Antibody substitutions against a bacterial nuclear transport factor 2 family protein

Target, a nuclear transport factor 2 family protein: MTTKEIVDKYFECVNKGDWDGWLELFDDKVVMDEQMLGHIEGRKDLAKGIEGLRSNKDFHNYPQEIVIEGERAVVICHLTTPFHNNKIDIRVANFYKIKNGKIVYFANFHDTAPFKG

Starting antibody Fv, with heavy chain (HC) and light chain (LC) each numbered sequentially: VH: DVQLQESGPSLVKPSQTLSLTCSVTGDSFTGIYSSWIRKFPGNRLEYMGYVMRVGITNYNPSLKSRISITRDTSKNQYYLDLNSVTTEDTATYYCANGLPDYWGQGTLVTVSA VL: DIVLTQSPATLSVTPGNSVSLSCRASQSVNNQLHWYQQKSHESPRLLIKFATKLESGIPSRFSGSGSGTDFTLSINSVETEDFGMYFCQQSNNLPFTFGGGTKLEIK

The two are predicted to dock like this:
Amino acid sequence: MTTKEIVDKYFECVNKGDWDGWLELFDDKVVMDEQMLGHIEGRKDLAKGIEGLRSNKDFHNYPQEIVIEGERAVVICHLTTPFHNNKIDIRVANFYKIKNGKIVYFANFHDTAPFKG
Amino acid sequence: DVQLQESGPSLVKPSQTLSLTCSVTGDSFTGIYSSWIRKFPGNRLEYMGYVMRVGITNYNPSLKSRISITRDTSKNQYYLDLNSVTTEDTATYYCANGLPDYWGQGTLVTVSA
Amino acid sequence: DIVLTQSPATLSVTPGNSVSLSCRASQSVNNQLHWYQQKSHESPRLLIKFATKLESGIPSRFSGSGSGTDFTLSINSVETEDFGMYFCQQSNNLPFTFGGGTKLEIK
Repeated sequence: MTTKEIVDKYFECVNKGDWDGWLELFDDKVVMDEQMLGHIEGRKDLAKGIEGLRSNKDFHNYPQEIVIEGERAVVICHLTTPFHNNKIDIRVANFYKIKNGKIVYFANFHDTAPFKG
Repeated sequence: DVQLQESGPSLVKPSQTLSLTCSVTGDSFTGIYSSWIRKFPGNRLEYMGYVMRVGITNYNPSLKSRISITRDTSKNQYYLDLNSVTTEDTATYYCANGLPDYWGQGTLVTVSA
Repeated sequence: DIVLTQSPATLSVTPGNSVSLSCRASQSVNNQLHWYQQKSHESPRLLIKFATKLESGIPSRFSGSGSGTDFTLSINSVETEDFGMYFCQQSNNLPFTFGGGTKLEIK
């Protein structure tokens, strides 16, 4: 799969709630700096980190702008989700490094103030 | 494997601040919440609050203004400060991560003059 | 705050029999309801998360059901090691809250 195809599949899986398909996009040794989860190494720990999302049918993340250079991508996207007593509605920047058709590094960046209770 | 261990005083005088430390060992992801939970005499559990990995806190309104939960990522530790304690704060205090999935062994803190 | 009401407060059972423990929420918590066991002098242990998902390492005789406001923990063929306190906990609304517990004891 090309970098563009992997990025497109990433958002397809998120918005369908296909978390098993989503996890398959990642290398077994992926490194992630997810802003809410913190630093994660390995797909096994990533699976633990998204366990709560499997039951969240209202978790949506829509790409708005996609910038690709080689095996790297930046996506500006719009995340909406319930979070405890609140609704989250924020812009997120996702950064991807791809190698051999798998995501080997991921980081995201967004405002964290809306996640206060 | 992940282990949590509470440490701090077992006896605190009324009006003082109760300060506890949770030390986390192990390298597996344990969820986004690092929390304190206490069990009163009579088996009542109270979720006191949490700090997230990003530093966001939420506290039980029943403890508002008295509670502070902080973390030190370089030491893999987080802390409870409970101000102005009374005998009603006598409980077993647990640190816990996740839902919580992971619990410390608990430490009994007695508030007595 | 969401109140979780557990019933019965005490449940006496002969080992080998099956039991059901109830947890009722004062308003919907969707599936954000978790079950814990606590034996004397031990920390709570997670049994069931998200109403129905059995935690790794927990015997299959434990199961959870329900959604919204009414939840059940079932134990098929109770063993002597199962006696102790059982608590439900919700993570849908802040502050997170626990039920008052059910004591499972030998008959």

All structures and binding effects described here are computed predictions, not measurements.

1. HC D27, in CDR-H1, only grazes target D45. What does D to I at position 27 do? Prediction: Binding is weaker, so the starting design remains the baseline. Isoleucine also just grazes D45, while HC F29 loses contact with target K48. The cause may be indirect.

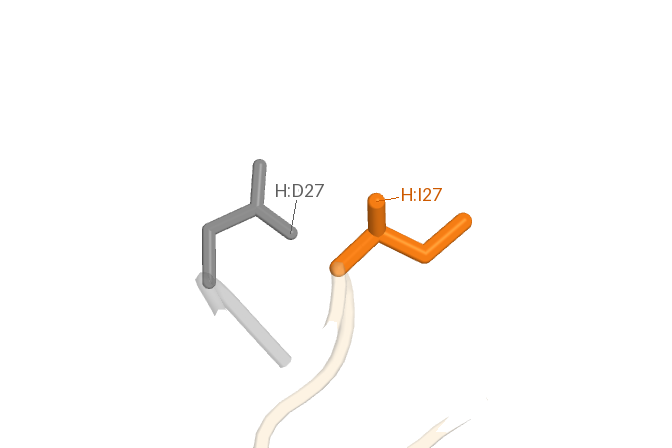
HC D to I at position 27, with the old side chain gray, the new one orange and no target residue (blue in these close-ups) near enough to draw. Each close-up shows one of several predicted models, with close polar atoms joined by dashes; the text follows the consensus of the predictions, so the two can differ.

2. HC Y33 hydrogen-bonds to target H84. How does Y to H at position 33 fare? Prediction: It greatly destabilizes the complex and is discarded. No reliable binding arrangement emerges, perhaps because histidine cannot match the reach of tyrosine's hydroxyl.

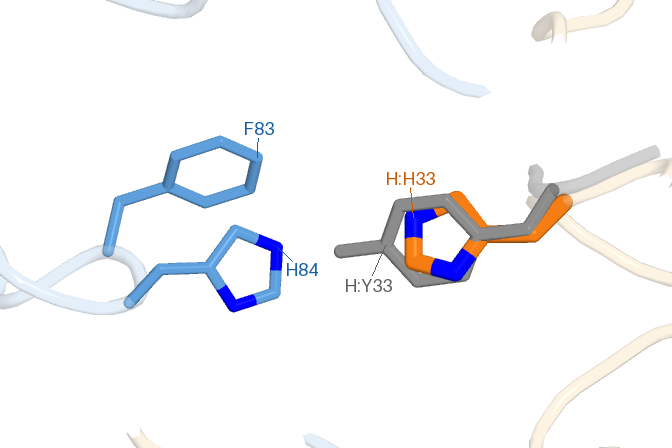
HC Y to H at position 33, with target F83 and H84.

3. LC S91, in CDR-L3, lies at the fringe of target H84. What follows from S to D at position 91? Prediction: The complex is stabilized, and this mutant becomes the baseline. D91 hydrogen-bonds to H84 through its backbone, although the salt bridge from LC K53 to target E51 disappears. Aspartate may help by positioning the loop.

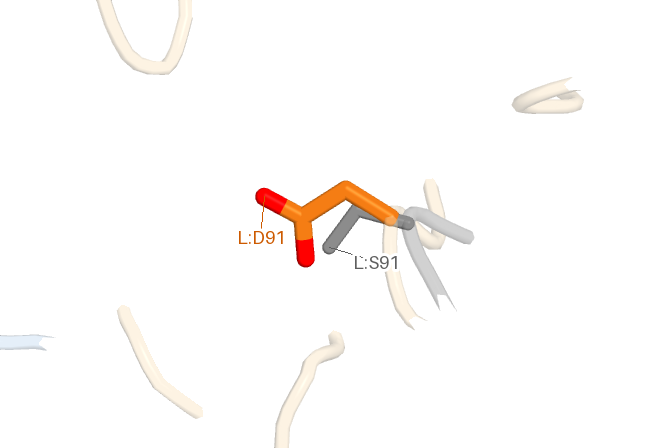
LC S to D at position 91, with no target residue near enough to draw.

4. HC I32 rests against target L37. Does I to L at position 32 matter? Prediction: It brings a gain and is carried forward. Leucine keeps L37 and adds target M36 and F83, while HC Y102 picks up a hydrogen bond to target K48. Branching farther from the backbone probably suits this hydrophobic patch.

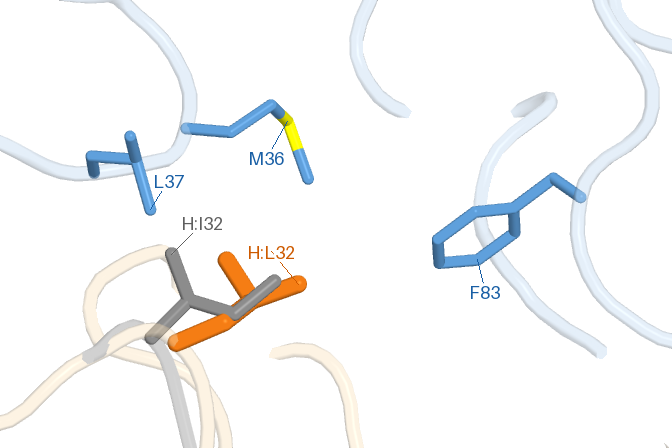
HC I to L at position 32, with target M36, L37 and F83.

5. HC R53, in CDR-H2, lies against target G38 in the current baseline. What about R to Q at position 53? Prediction: Binding is weaker, and arginine stays. Glutamine still meets G38, so the contacts leave the loss unexplained, though arginine's charge or length may matter.

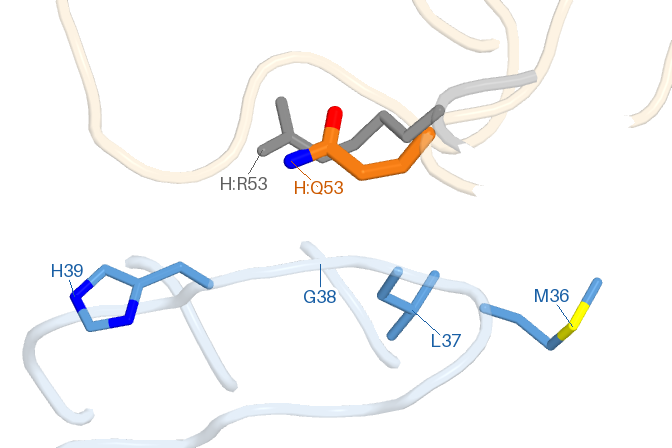
HC R to Q at position 53, with target M36, L37, G38 and H39.

6. LC F96 packs against target H84. What is the effect of F to H at position 96? Prediction: The substitution is advantageous and joins the baseline. Histidine keeps the packing and adds a hydrogen bond to H84, which HC Y50 now also touches. A polar ring seems the better partner for this target histidine.

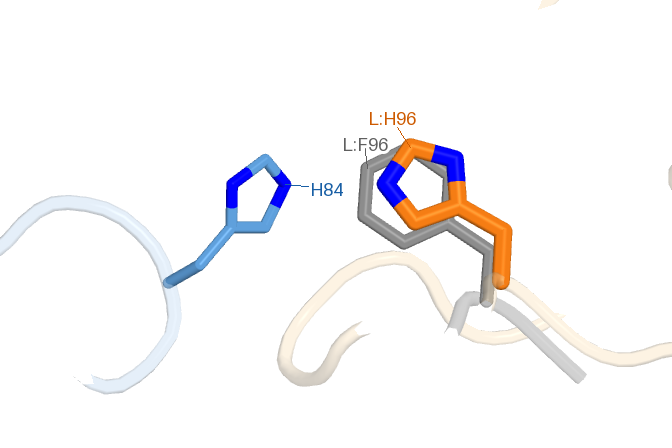
LC F to H at position 96, with target H84.

7. LC N93 now only brushes target H84 and N85. What happens with N to A at position 93? Prediction: It is tolerated, with little change, and the baseline keeps asparagine. Alanine makes the same faint contacts, suggesting that the amide contributes little.

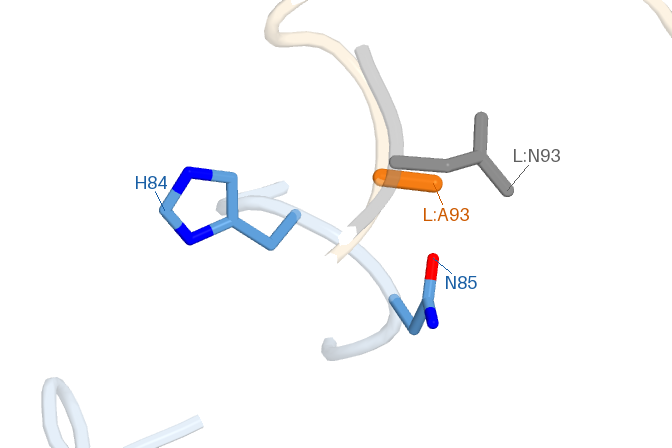
LC N to A at position 93, with target H84 and N85.

8. HC Y33 now both packs against target H84 and hydrogen-bonds to it. How does Y to S at position 33 compare? Prediction: The loss is large, and tyrosine is retained. As with histidine, no dependable binding arrangement is found. The site appears to need both a ring and a far-reaching hydroxyl.

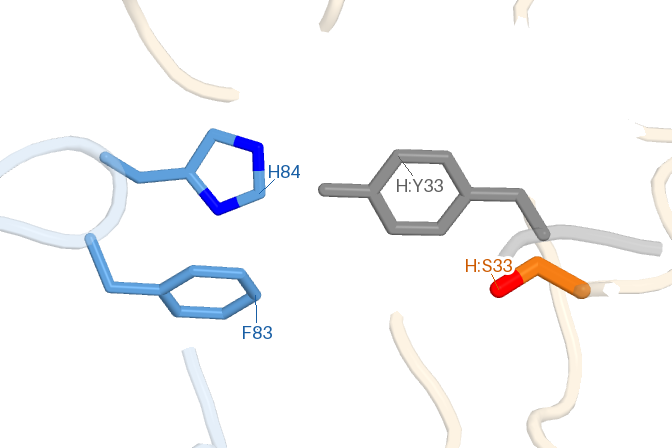
HC Y to S at position 33, overlaid on the baseline pose, with target F83 and H84.

9. HC L99, in CDR-H3, has no lasting contact with the target. What comes of L to V at position 99? Prediction: Binding is essentially unchanged, and so is the baseline. Valine does not engage the target either, which probably explains why this conservative trim matters so little.

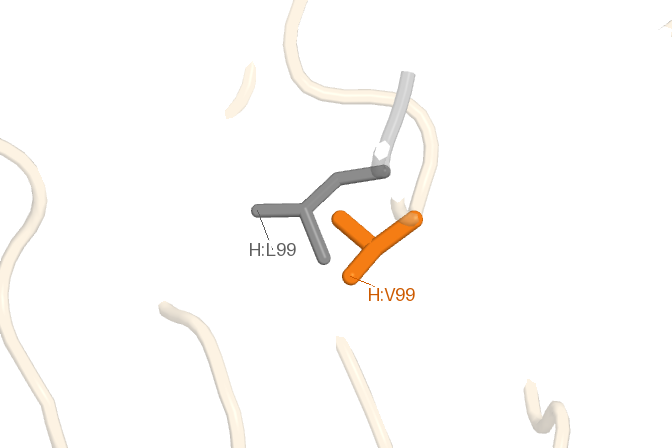
HC L to V at position 99, with no target residue near enough to draw.

10. HC F29 nestles among target L37, I40, D45, K48 and G49, and its backbone hydrogen-bonds to D45. What does F to E at position 29 bring? Prediction: It destabilizes the complex and is dropped. Glutamate retains only a glancing contact with L37. A carboxylate likely suits neither the hydrophobic residues nor the nearby acidic D45.

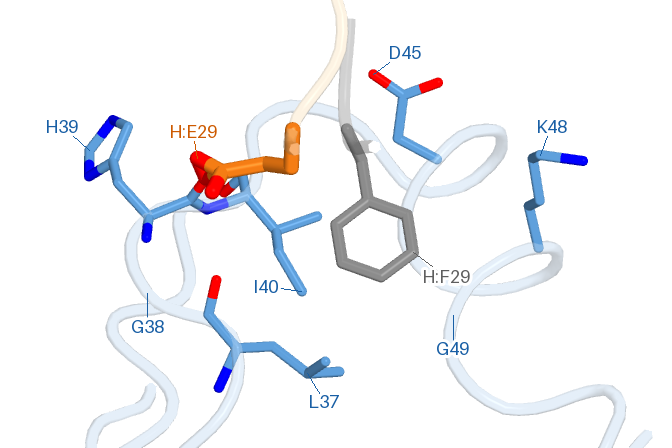
HC F to E at position 29, with target L37, I40, D45, K48 and G49 among the residues drawn.

11. LC F50, in CDR-L2, covers target E51 and G52. How does the complex respond to F to S at position 50? Prediction: Binding is much weaker, so phenylalanine stays. Serine hydrogen-bonds to target S55 but gives up the packing, and several HC contacts also vanish. That bond apparently cannot replace a ring lying on the helix surface that glycine leaves open.

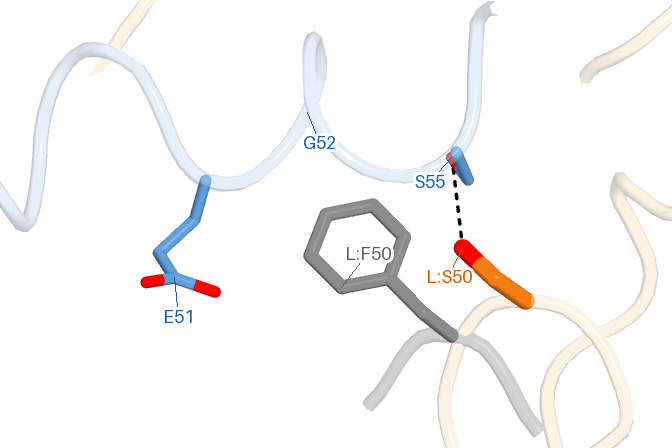
LC F to S at position 50, with target E51, G52 and S55.

12. HC G31 makes only slight contact with target L37. What results from G to D at position 31? Prediction: There is a loss, and the baseline stands. Aspartate finds no steady partner, and HC F29 loses its backbone bond to target D45. Glycine may permit a loop shape that aspartate disfavors.

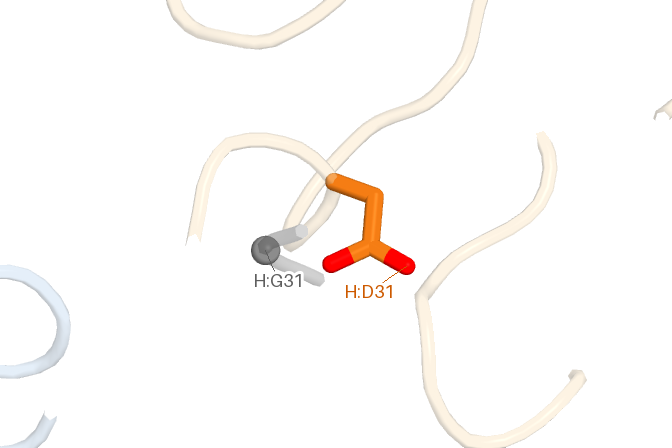
HC G to D at position 31, with no target residue near enough to draw.

13. HC R53 sits against target G38. What does R to Y at position 53 do there? Prediction: It is severely damaging and is not kept. The antibody shifts on the target, tyrosine makes no lasting contact, and HC F29 and L32 lose target D45 and M36, respectively. A rigid ring may fit poorly where flexible arginine lay.

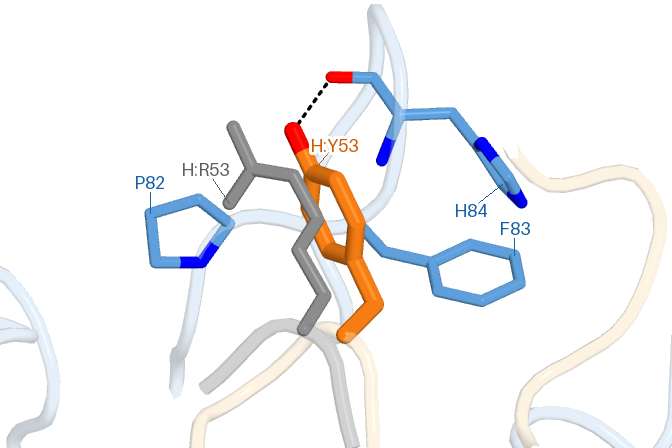
HC R to Y at position 53, with the baseline binder overlaid on the mutant's pose and target P82, F83 and H84 drawn.

14. HC Y50 leans on target H84. How does Y to K at position 50 turn out? Prediction: The complex is strongly destabilized, and tyrosine remains. Lysine hydrogen-bonds to H84, but HC Y33 stops packing there and HC L32 loses target F83. The ring probably supports a cluster that a flexible, charged chain cannot.

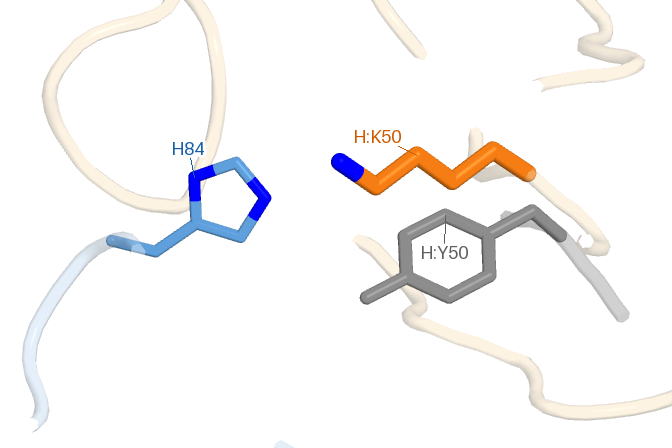
HC Y to K at position 50, with target H84.

15. HC R53 still contacts target G38. What follows from R to E at position 53? Prediction: The loss is large, leaving the baseline in place. The mutant yields no trustworthy binding arrangement. Together with glutamine and tyrosine, this suggests a preference for a long, positive side chain, although R53 makes no salt bridge to the target.

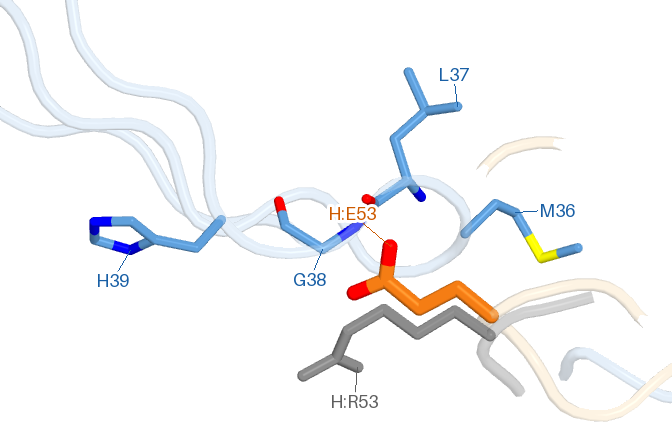
HC R to E at position 53, overlaid on the baseline pose, with target M36, L37, G38 and H39.

16. LC D91 only skims target H84 in the current baseline. What is the effect of D to W at position 91? Prediction: Binding is far weaker, and aspartate stays. Tryptophan makes no steady target contact, and HC L32 loses target M36 and F83. Since serine and aspartate both do better, bulk here may disturb the surrounding loops.

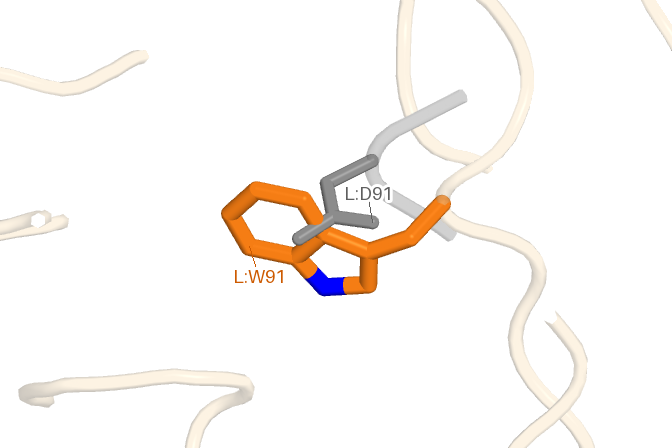
LC D to W at position 91, with no target residue near enough to draw.

The best design is mutant 6, which carries LC S to D at position 91, HC I to L at position 32 and LC F to H at position 96. Its modelled interface is confident, and its predicted binding is far stronger than that of the starting design.

Final sequence: VH: DVQLQESGPSLVKPSQTLSLTCSVTGDSFTGLYSSWIRKFPGNRLEYMGYVMRVGITNYNPSLKSRISITRDTSKNQYYLDLNSVTTEDTATYYCANGLPDYWGQGTLVTVSA VL: DIVLTQSPATLSVTPGNSVSLSCRASQSVNNQLHWYQQKSHESPRLLIKFATKLESGIPSRFSGSGSGTDFTLSINSVETEDFGMYFCQQDNNLPHTFGGGTKLEIK

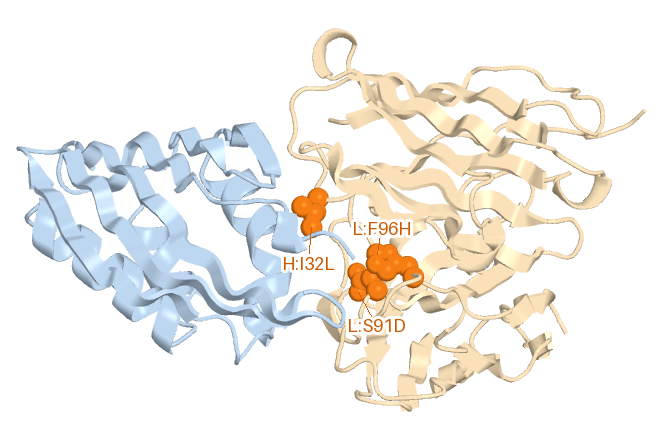
The whole final complex, with the target pale blue, the binder pale orange and the side chains that differ from the start as orange spheres.

The predictions favor surrounding target H84 with rings: tyrosines at HC 33 and 50 and histidine at LC 96, with Y33 and H96 also supplying hydrogen bonds. Nearby, LC 91 does best with aspartate among the residues tried. They also favor nonpolar packing, with leucine at HC 32 against target M36, L37 and F83, phenylalanine at HC 29 between target L37, I40 and the helix bearing D45, and phenylalanine at LC 50 over target E51 and G52. Arginine is preferred at HC 53 and glycine at HC 31.

In the final model, HC I56 also packs against target T112, F115 and K116, and salt bridges join HC D101 to target K48 and LC K49 to target E51, though none of these binder positions was varied. LC 93 and HC 99 tolerate the smaller residues tried. The predictions argue against acidic residues at HC 29, 31 and 53, isoleucine at HC 27, bulk at LC 91, and trading an interface ring for serine or lysine, even when a new hydrogen bond forms.